The target is an HTH arsR-type domain-containing protein from Eubacteriales.

Target sequence: MNELENLKQLEDEFKECRPVLTAIGDETRQLIILSLSKGSYPGMRVGEISRRTNLSRPAVSHHLKILKEAKIVNVVKQGTMNFYHINNPKKSGLVLMKALFSHLEEFMVDCWKMNLDETEI

Starting minibinder sequence: SKRRRSIRRLRLLFKKVRIARRIQRALDTGSRKAFLAAIKENPDEFLRFLRAMGGPEAVLKTPEDDED

Here is the predicted structure of the unmutated complex.
Amino acid sequence: MNELENLKQLEDEFKECRPVLTAIGDETRQLIILSLSKGSYPGMRVGEISRRTNLSRPAVSHHLKILKEAKIVNVVKQGTMNFYHINNPKKSGLVLMKALFSHLEEFMVDCWKMNLDETEI
Amino acid sequence: SKRRRSIRRLRLLFKKVRIARRIQRALDTGSRKAFLAAIKENPDEFLRFLRAMGGPEAVLKTPEDDED
Repeated sequence: MNELENLKQLEDEFKECRPVLTAIGDETRQLIILSLSKGSYPGMRVGEISRRTNLSRPAVSHHLKILKEAKIVNVVKQGTMNFYHINNPKKSGLVLMKALFSHLEEFMVDCWKMNLDETEI
Repeated sequence: SKRRRSIRRLRLLFKKVRIARRIQRALDTGSRKAFLAAIKENPDEFLRFLRAMGGPEAVLKTPEDDED
């Protein structure tokens, strides 16, 4: 296959991963994810996340909704309380991203090899 | 520790996402041929990208958990 066809396939994989890339790519949401990684089961409530991140409760809730919809975080309900934690990587959108990163790395290596060989068109 | 490994894995993930989004934006705003030509004419920039992703050796291995 030529490099243009390989790039088109990679573009399709980027489209497939766009919701997860968008969800994780935000610096504020990355801060929330890091804070959640420091917690213990069943997770953290919005108030605790708000205190750790210095974000307002509405902002935290907004970002958690985005992360939950992308299947990056889960919620556990105990009565009226909601506890948020990072999803199991094998059941989250991270599966698609692992495939994308692997194919992207292969594509970049292939381009590097072709550039070293001074390929002509 | 398990917590420190988890934090290191997350920071690596965030770096990979940042680079992937740069590539996606470049593809969205430029032609595929122009993108490929830029890689071929500027190998140093391409190698710098590979180093950010963990180098050619890291690219040749499948992504796995960091178990020694």

All structures and binding effects here are computed estimates that only experiments could confirm.

## Mutant 1: P63A

P63A, in the binder's C-terminal loop, leaves predicted binding about the same. Neither proline nor alanine keeps a steady hold on the target, so the proline ring probably contributes little here. The starting design remains the parent.

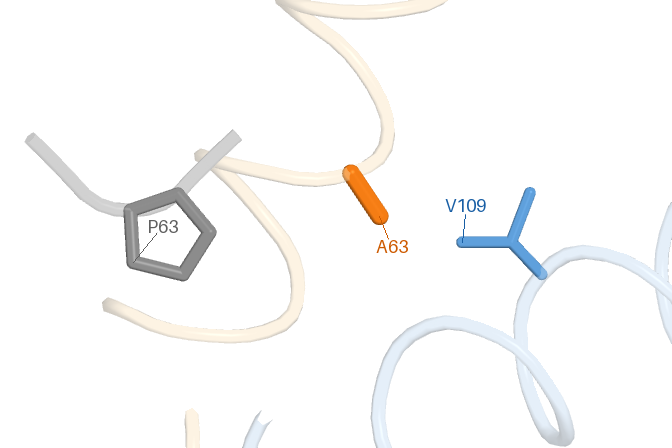
P63A near target V109, with the old binder laid onto the new pose, the old side chain in gray, the new one in orange and the target residue in blue. Dashes in these pictures mark polar contacts in a single prediction; the text follows the consensus of the predictions, so the two can differ.

## Mutant 2: R21L

With R21L in helix 1, the mutant is expected to bind about as well as the parent, which stays. Arginine lies against target L21 and G25 and hydrogen-bonds to the G25 backbone. Leucine keeps only the contact with target L21, suggesting that the hydrogen bond is dispensable.

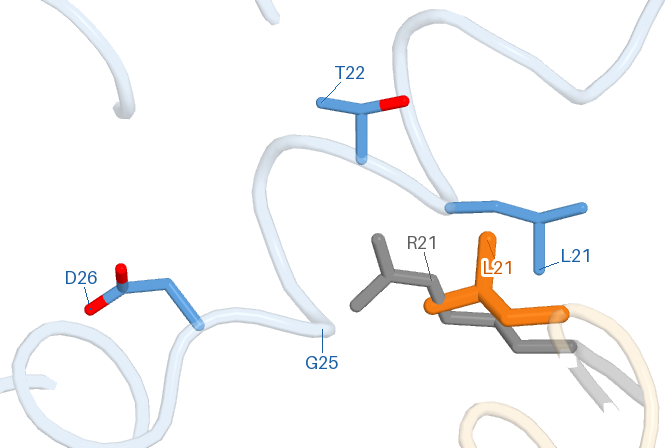
R21L beside target L21, T22, G25 and D26.

## Mutant 3: L10K, I23F, D28T

Combining L10K, I23F and D28T in helix 1 gives a far poorer predicted binder. In the parent, L10 rests on target I33 and L34, I23 meets target F14 and L104, and D28 forms a salt bridge with target R18. The mutant cannot be placed reliably on the target and is dropped. Charge in a hydrophobic patch, crowding by a ring and loss of the salt bridge could each contribute.

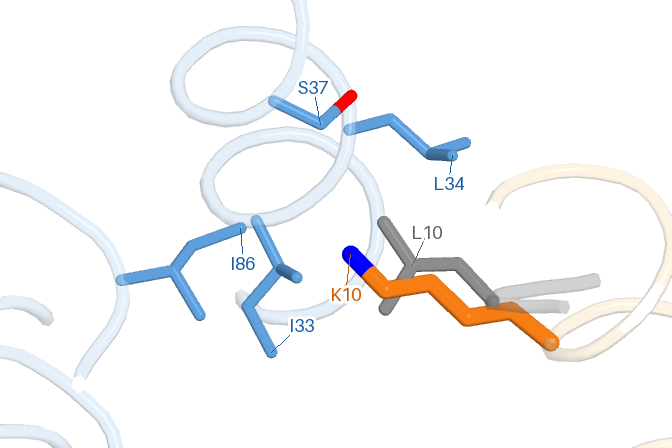
L10K, with the mutant laid onto the parent's pose, near target I33, L34, S37 and I86.

## Mutant 4: L27D, F35R, V59Y

The mutant carrying L27D, F35R and V59Y, one in each helix, is expected to be a much weaker binder. The parent's L27 touches target L7 and F14, its F35 also meets L7, and its V59 only grazes target E105. No trustworthy complex emerges for the mutant. Placing charges against nonpolar target residues is a plausible cause, but no substitution is tested alone. The parent stays.

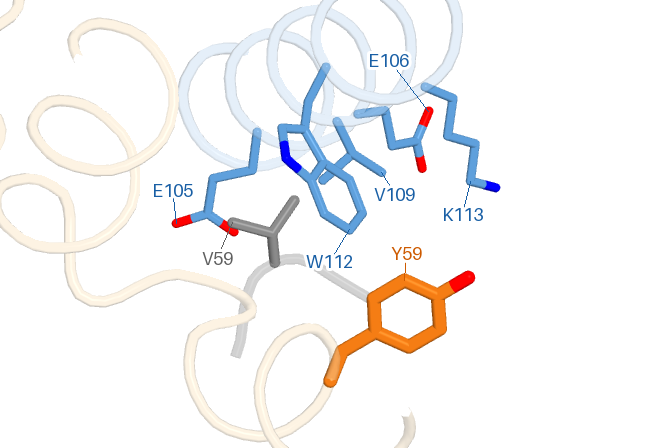
V59Y, with the mutant laid onto the parent's pose, near target E105, V109 and W112.

## Mutant 5: L36M

L36M, in helix 2, makes neither a better nor a poorer predicted binder and is not kept. Leucine reaches target E3, L4, L7 and F107, whereas methionine retains only F107. Nearby, binder F35 gains target F107 while binder I39 loses target C111, so the packing may simply redistribute around another hydrophobic side chain.

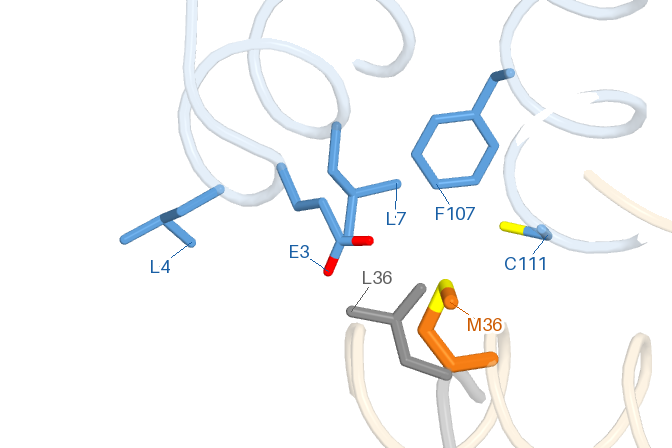
L36M among target E3, L4, L7, F107 and C111.

## Mutant 6: V17W

V17W, in the middle of helix 1, yields a far poorer predicted binder and is discarded. Valine sits against target L21, I24 and M97, but with tryptophan the binding arrangement becomes uncertain. Both side chains are hydrophobic, so size is the likely problem: a site that suits valine may have no room for an indole ring.

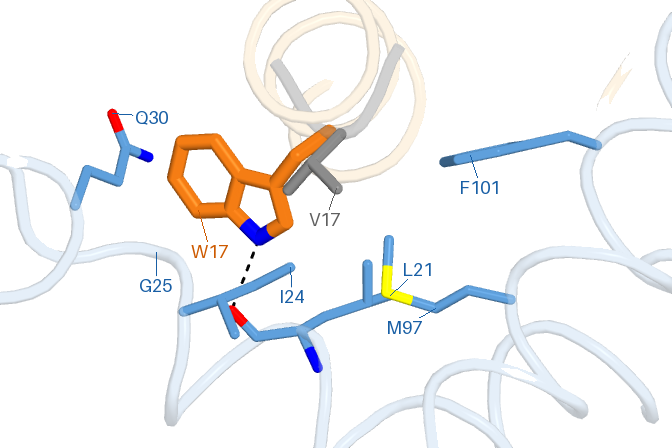
V17W with target L21, I24, M97 and F101.

## Mutant 7: D44P, V59I

With D44P in helix 2 and V59I in helix 3, the mutant is expected to be a stronger binder and becomes the parent. Position 44 has no lasting target contact before or after, and isoleucine loses valine's glancing touch on target E105.

The binder shifts as a whole, bringing its A20, L27 and F35 onto target L21, E11 and L10, respectively, while other contacts lapse, including binder R3 with target K38. The benefit may be indirect, since contacts at the substituted positions do not explain it.

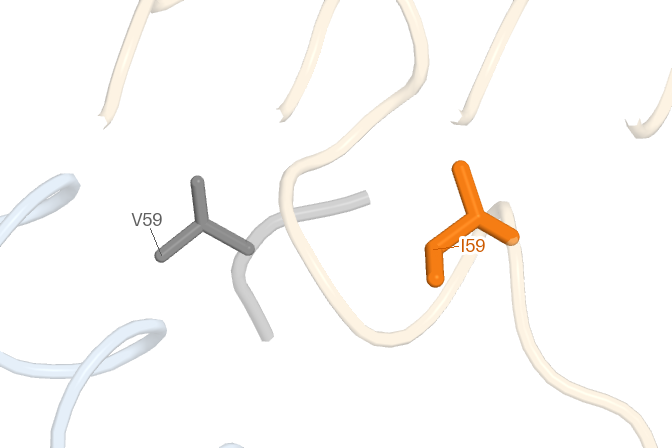
V59I, with the old binder laid onto the new pose and no target residue close enough to draw.

## Mutant 8: P43A

P43A, in helix 2, produces a far better predicted binder and is carried forward. In this parent P43 makes no consistent target contact, while alanine settles against target M108. Binder V17 also picks up target M97, and binder A20 moves from target L21 to F101. Replacing the first of two consecutive prolines may relax the backbone and let the helix seat better.

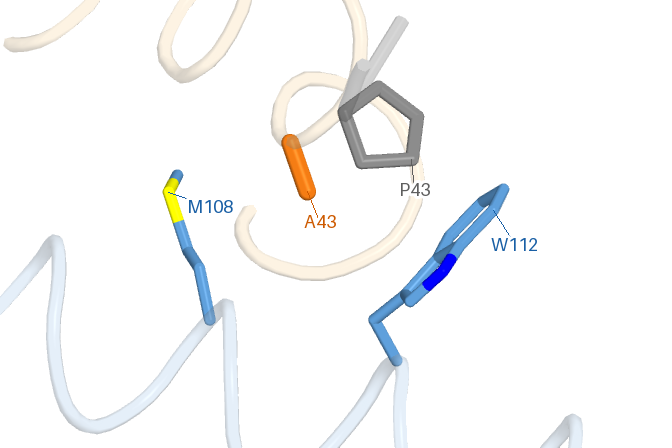
P43A beside target M108 and W112.

## Mutant 9: R3V

Predicted binding is essentially unchanged by R3V, at the start of helix 1, so the parent stays. Arginine and valine both lean on target K38, which suggests that this contact needs neither a long side chain nor a charge.

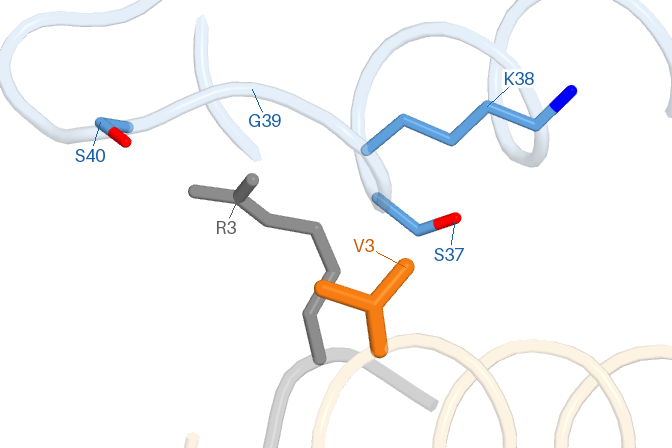
R3V near target S37, K38, G39 and S40.

## Mutant 10: L27F

L27F, late in helix 1, gives a comparable predicted binder and is not retained. Leucine touches target E11, and phenylalanine extends that contact to target F14 and K15. There appears to be room for a ring here, but the wider contact brings no clear computed benefit.

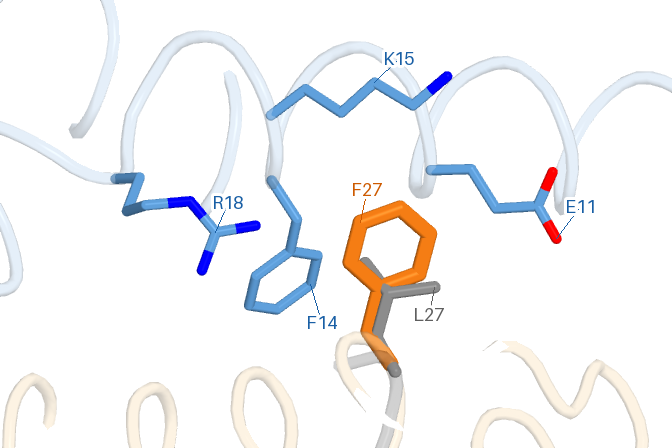
L27F alongside target E11, F14, K15 and R18.

## Mutant 11: A20D

The helix 1 substitution A20D is expected to make the binder neither stronger nor weaker. Aspartate keeps alanine's contact with target F101 and adds target L21, while binder K16 loses its salt bridge to target E105. A carboxylate beside hydrophobic residues is usually costly, and the contacts do not make clear why it is tolerated. Alanine stays.

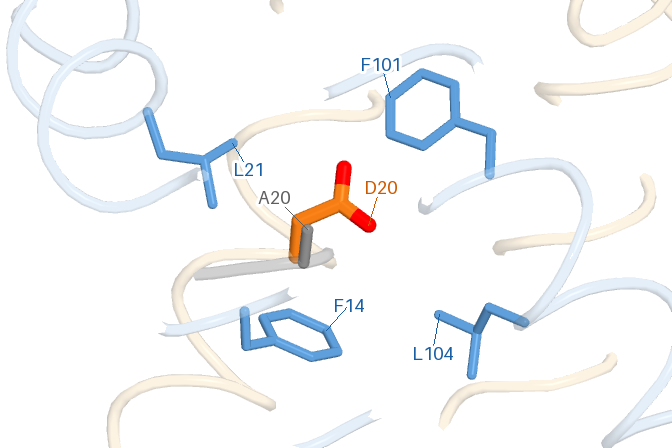
A20D among target F14, L21, F101 and L104.

## Mutant 12: S6Y, R21Q, Q24L

Together, S6Y, R21Q and Q24L in helix 1 make a better predicted binder, and all three enter the parent. Tyrosine reaches target S37 and I86, where serine had no stable partner. Binder Q21 hydrogen-bonds to the backbone of target L21, replacing arginine's bond to G25. Binder L24 gives up glutamine's hydrogen bond to the target F14 backbone but still lies against target F14 and R18.

Added nonpolar surface at positions 6 and 24 could account for the gain, though the individual effects are not separated.

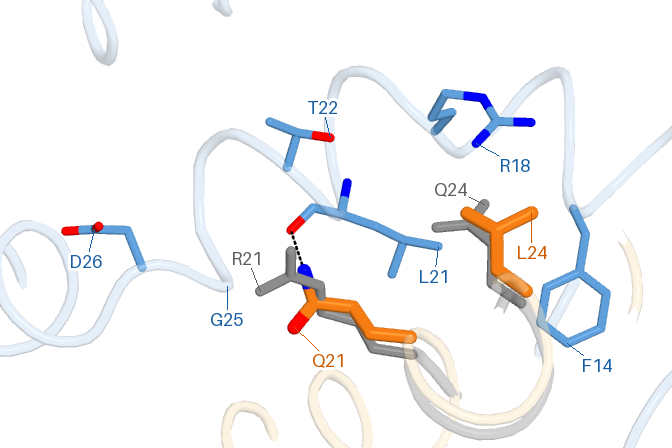
R21Q and Q24L with target F14, R18, L21 and G25.

## Mutant 13: R3V

On the new parent, R3V is expected to leave binding strength about the same. Here arginine hydrogen-bonds to the backbone of target K38 and G39, while valine merely brushes target S37 and K38. These bonds at the edge of the interface seem to add little, perhaps because water can replace them. The parent keeps R3.

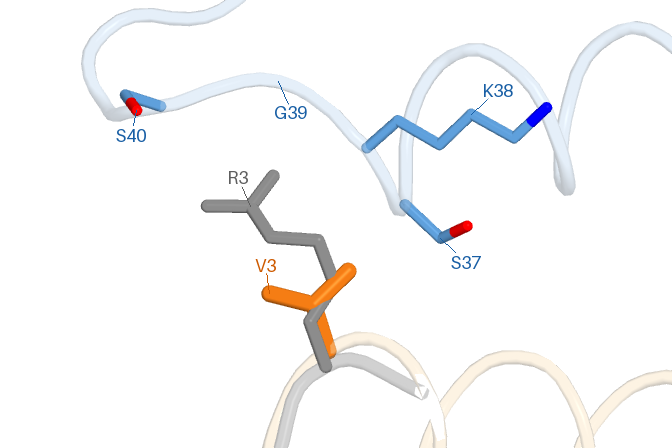
R3V next to target S37, K38, G39 and S40.

## Mutant 14: Y6T, F14M, R32E

Y6T and F14M in helix 1, with R32E in helix 2, give a poorer predicted binder and are left behind. Threonine loses tyrosine's contacts with target S37 and I86, whereas methionine preserves phenylalanine's with target Q30, I33 and L34. At binder position 32, a salt bridge with target E11 gives way to neighbouring negative charges. The lost ring at position 6 and the charge reversal are both plausible causes, but neither is isolated.

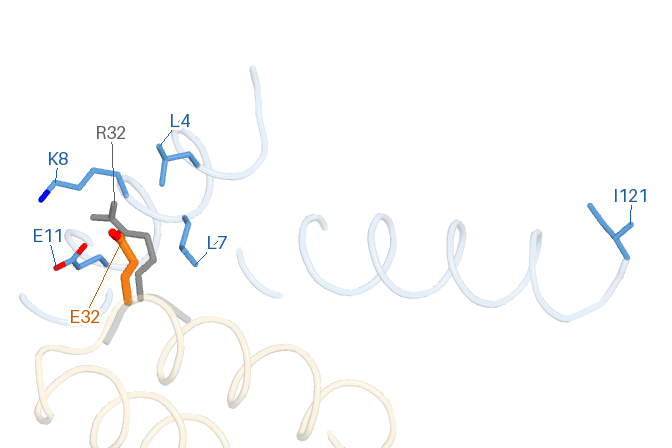
R32E near target L4, L7, K8 and E11.

## Mutant 15: F14L, L50Q

Pairing F14L in helix 1 with L50Q in helix 2 results in a similar predicted binder, and neither is kept. Binder L14 still covers target Q30, I33 and L34, and its backbone hydrogen-bonds to Q30. Binder Q50 stays against target E105, adding hydrogen bonds to it and to the target F101 backbone. An aromatic ring at binder position 14 seems unnecessary, at least in this pairing.

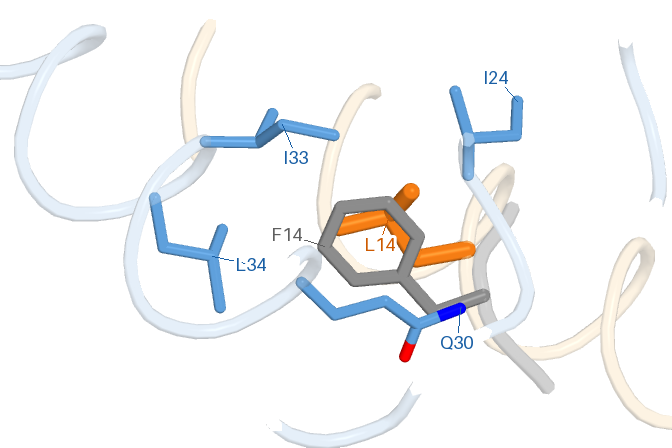
F14L with target I24, Q30, I33 and L34.

## Mutant 16: F14L, L27M, L47Y

With F14L and L27M in helix 1 and L47Y in helix 2, the mutant is expected to be a far weaker binder. Its position on the target is too uncertain to assign contacts, and the parent stays.

F14L is tolerated in mutant 15, and position 27, here beside target E11 and K15, accepts phenylalanine in mutant 10. Suspicion therefore falls on L47Y, whose ring may not fit where leucine meets target E105, M108 and V109. A combined effect is also possible.

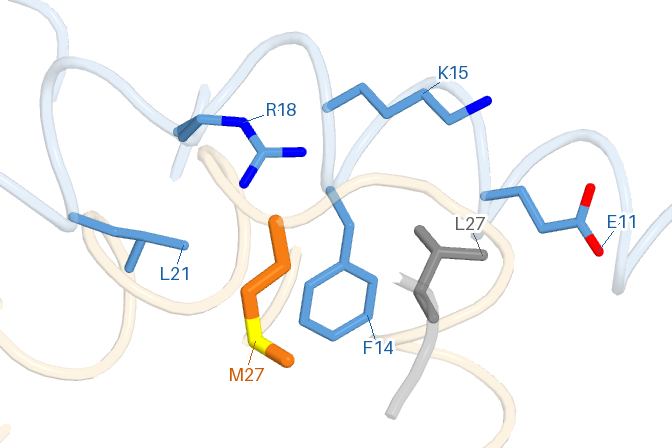
L27M, with the mutant laid onto the parent's pose, near target E11, F14, K15 and R18.

## Mutant 17: L27K

L27K in helix 1 has little effect on predicted binding and is not adopted. Lysine keeps leucine's contact with target E11, loses target K15 and comes near the positive charge of target R18. This patch of mixed charges apparently does not demand a hydrophobic partner.

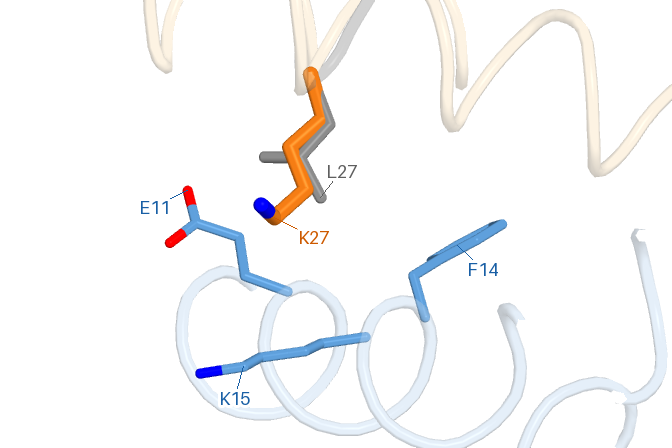
L27K beside target E11, F14 and K15.

## Mutant 18: K16L

The mutant with K16L in helix 1 is expected to be a stronger binder and becomes the parent. Both side chains rest on target F101, which binder P56 now contacts too. Lysine's earlier salt bridge to target E105 is already absent before this substitution, so removing the charge probably costs little and gives the aromatic ring a more hydrophobic neighbour.

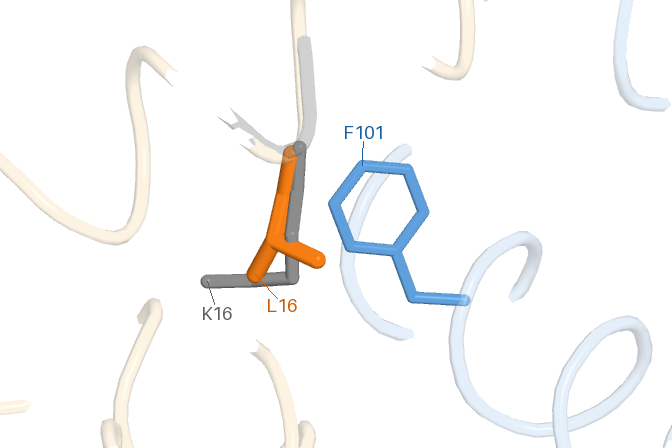
K16L next to target F101.

## Mutant 19: F46K

F46K, in helix 2, makes a poorer predicted binder, so phenylalanine stays. Lysine touches the same target residues, F101, L104 and M108, while binder L13 loses target M97. The likely penalty is chemical: a charged amine gives up water in this hydrophobic patch and finds no compensating partner.

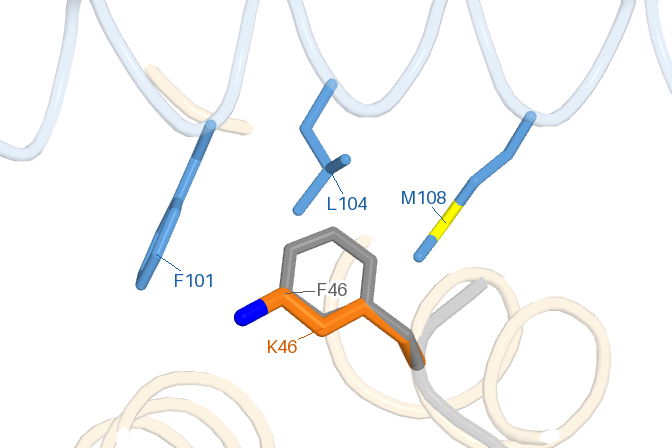
F46K among target F101, L104 and M108.

## Final design

Mutant 18 is the best overall and a far better predicted binder than the start. It carries S6Y, K16L, R21Q, Q24L, P43A, D44P and V59I, and its interface is modelled with confidence.

Final sequence: SKRRRYIRRLRLLFKLVRIAQRILRALDTGSRKAFLAAIKENAPEFLRFLRAMGGPEAILKTPEDDED

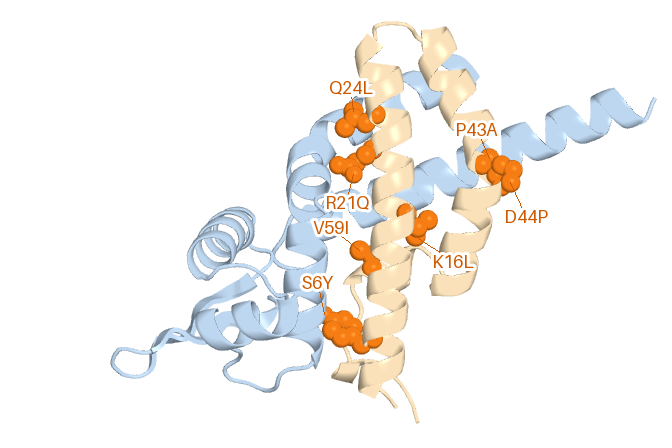
The final complex, with the target in pale blue, the binder in pale orange and side chains that differ from the start as orange spheres.

## What the target wants

The predictions favor a broad hydrophobic face with side chains sized to fit. On binder helix 1, that means compact V17 against target L21, I24 and M97, leucine at 16 against target F101, and nonpolar residues at 10 and 14 near target L34. Binder Y6, Q21 and L24 are favored as a set.

On helix 2, they favor alanine at 43 against target M108 when proline follows, phenylalanine at 46 against target F101, L104 and M108, and probably leucine at 47. Binder F35, L36 and I39 extend this face over target L7 and F107. Binder P44 and I59 are favored as a pair, and in the final model I59 and L60 in helix 3 cover target L94 and K98. Salt bridges join binder D28 to target R18 and binder R32 to target E11, though neither is tested alone.

Binder positions 3, 20, 27 and 36 tolerate the single substitutions tried, and extra contacts or hydrogen bonds do not by themselves improve predicted binding. The predictions most clearly disfavor a bulky ring at 17 and a positive charge at 46. With less certainty, they also argue against charges at 10 and 35, an acid at 32 and tyrosine at 47.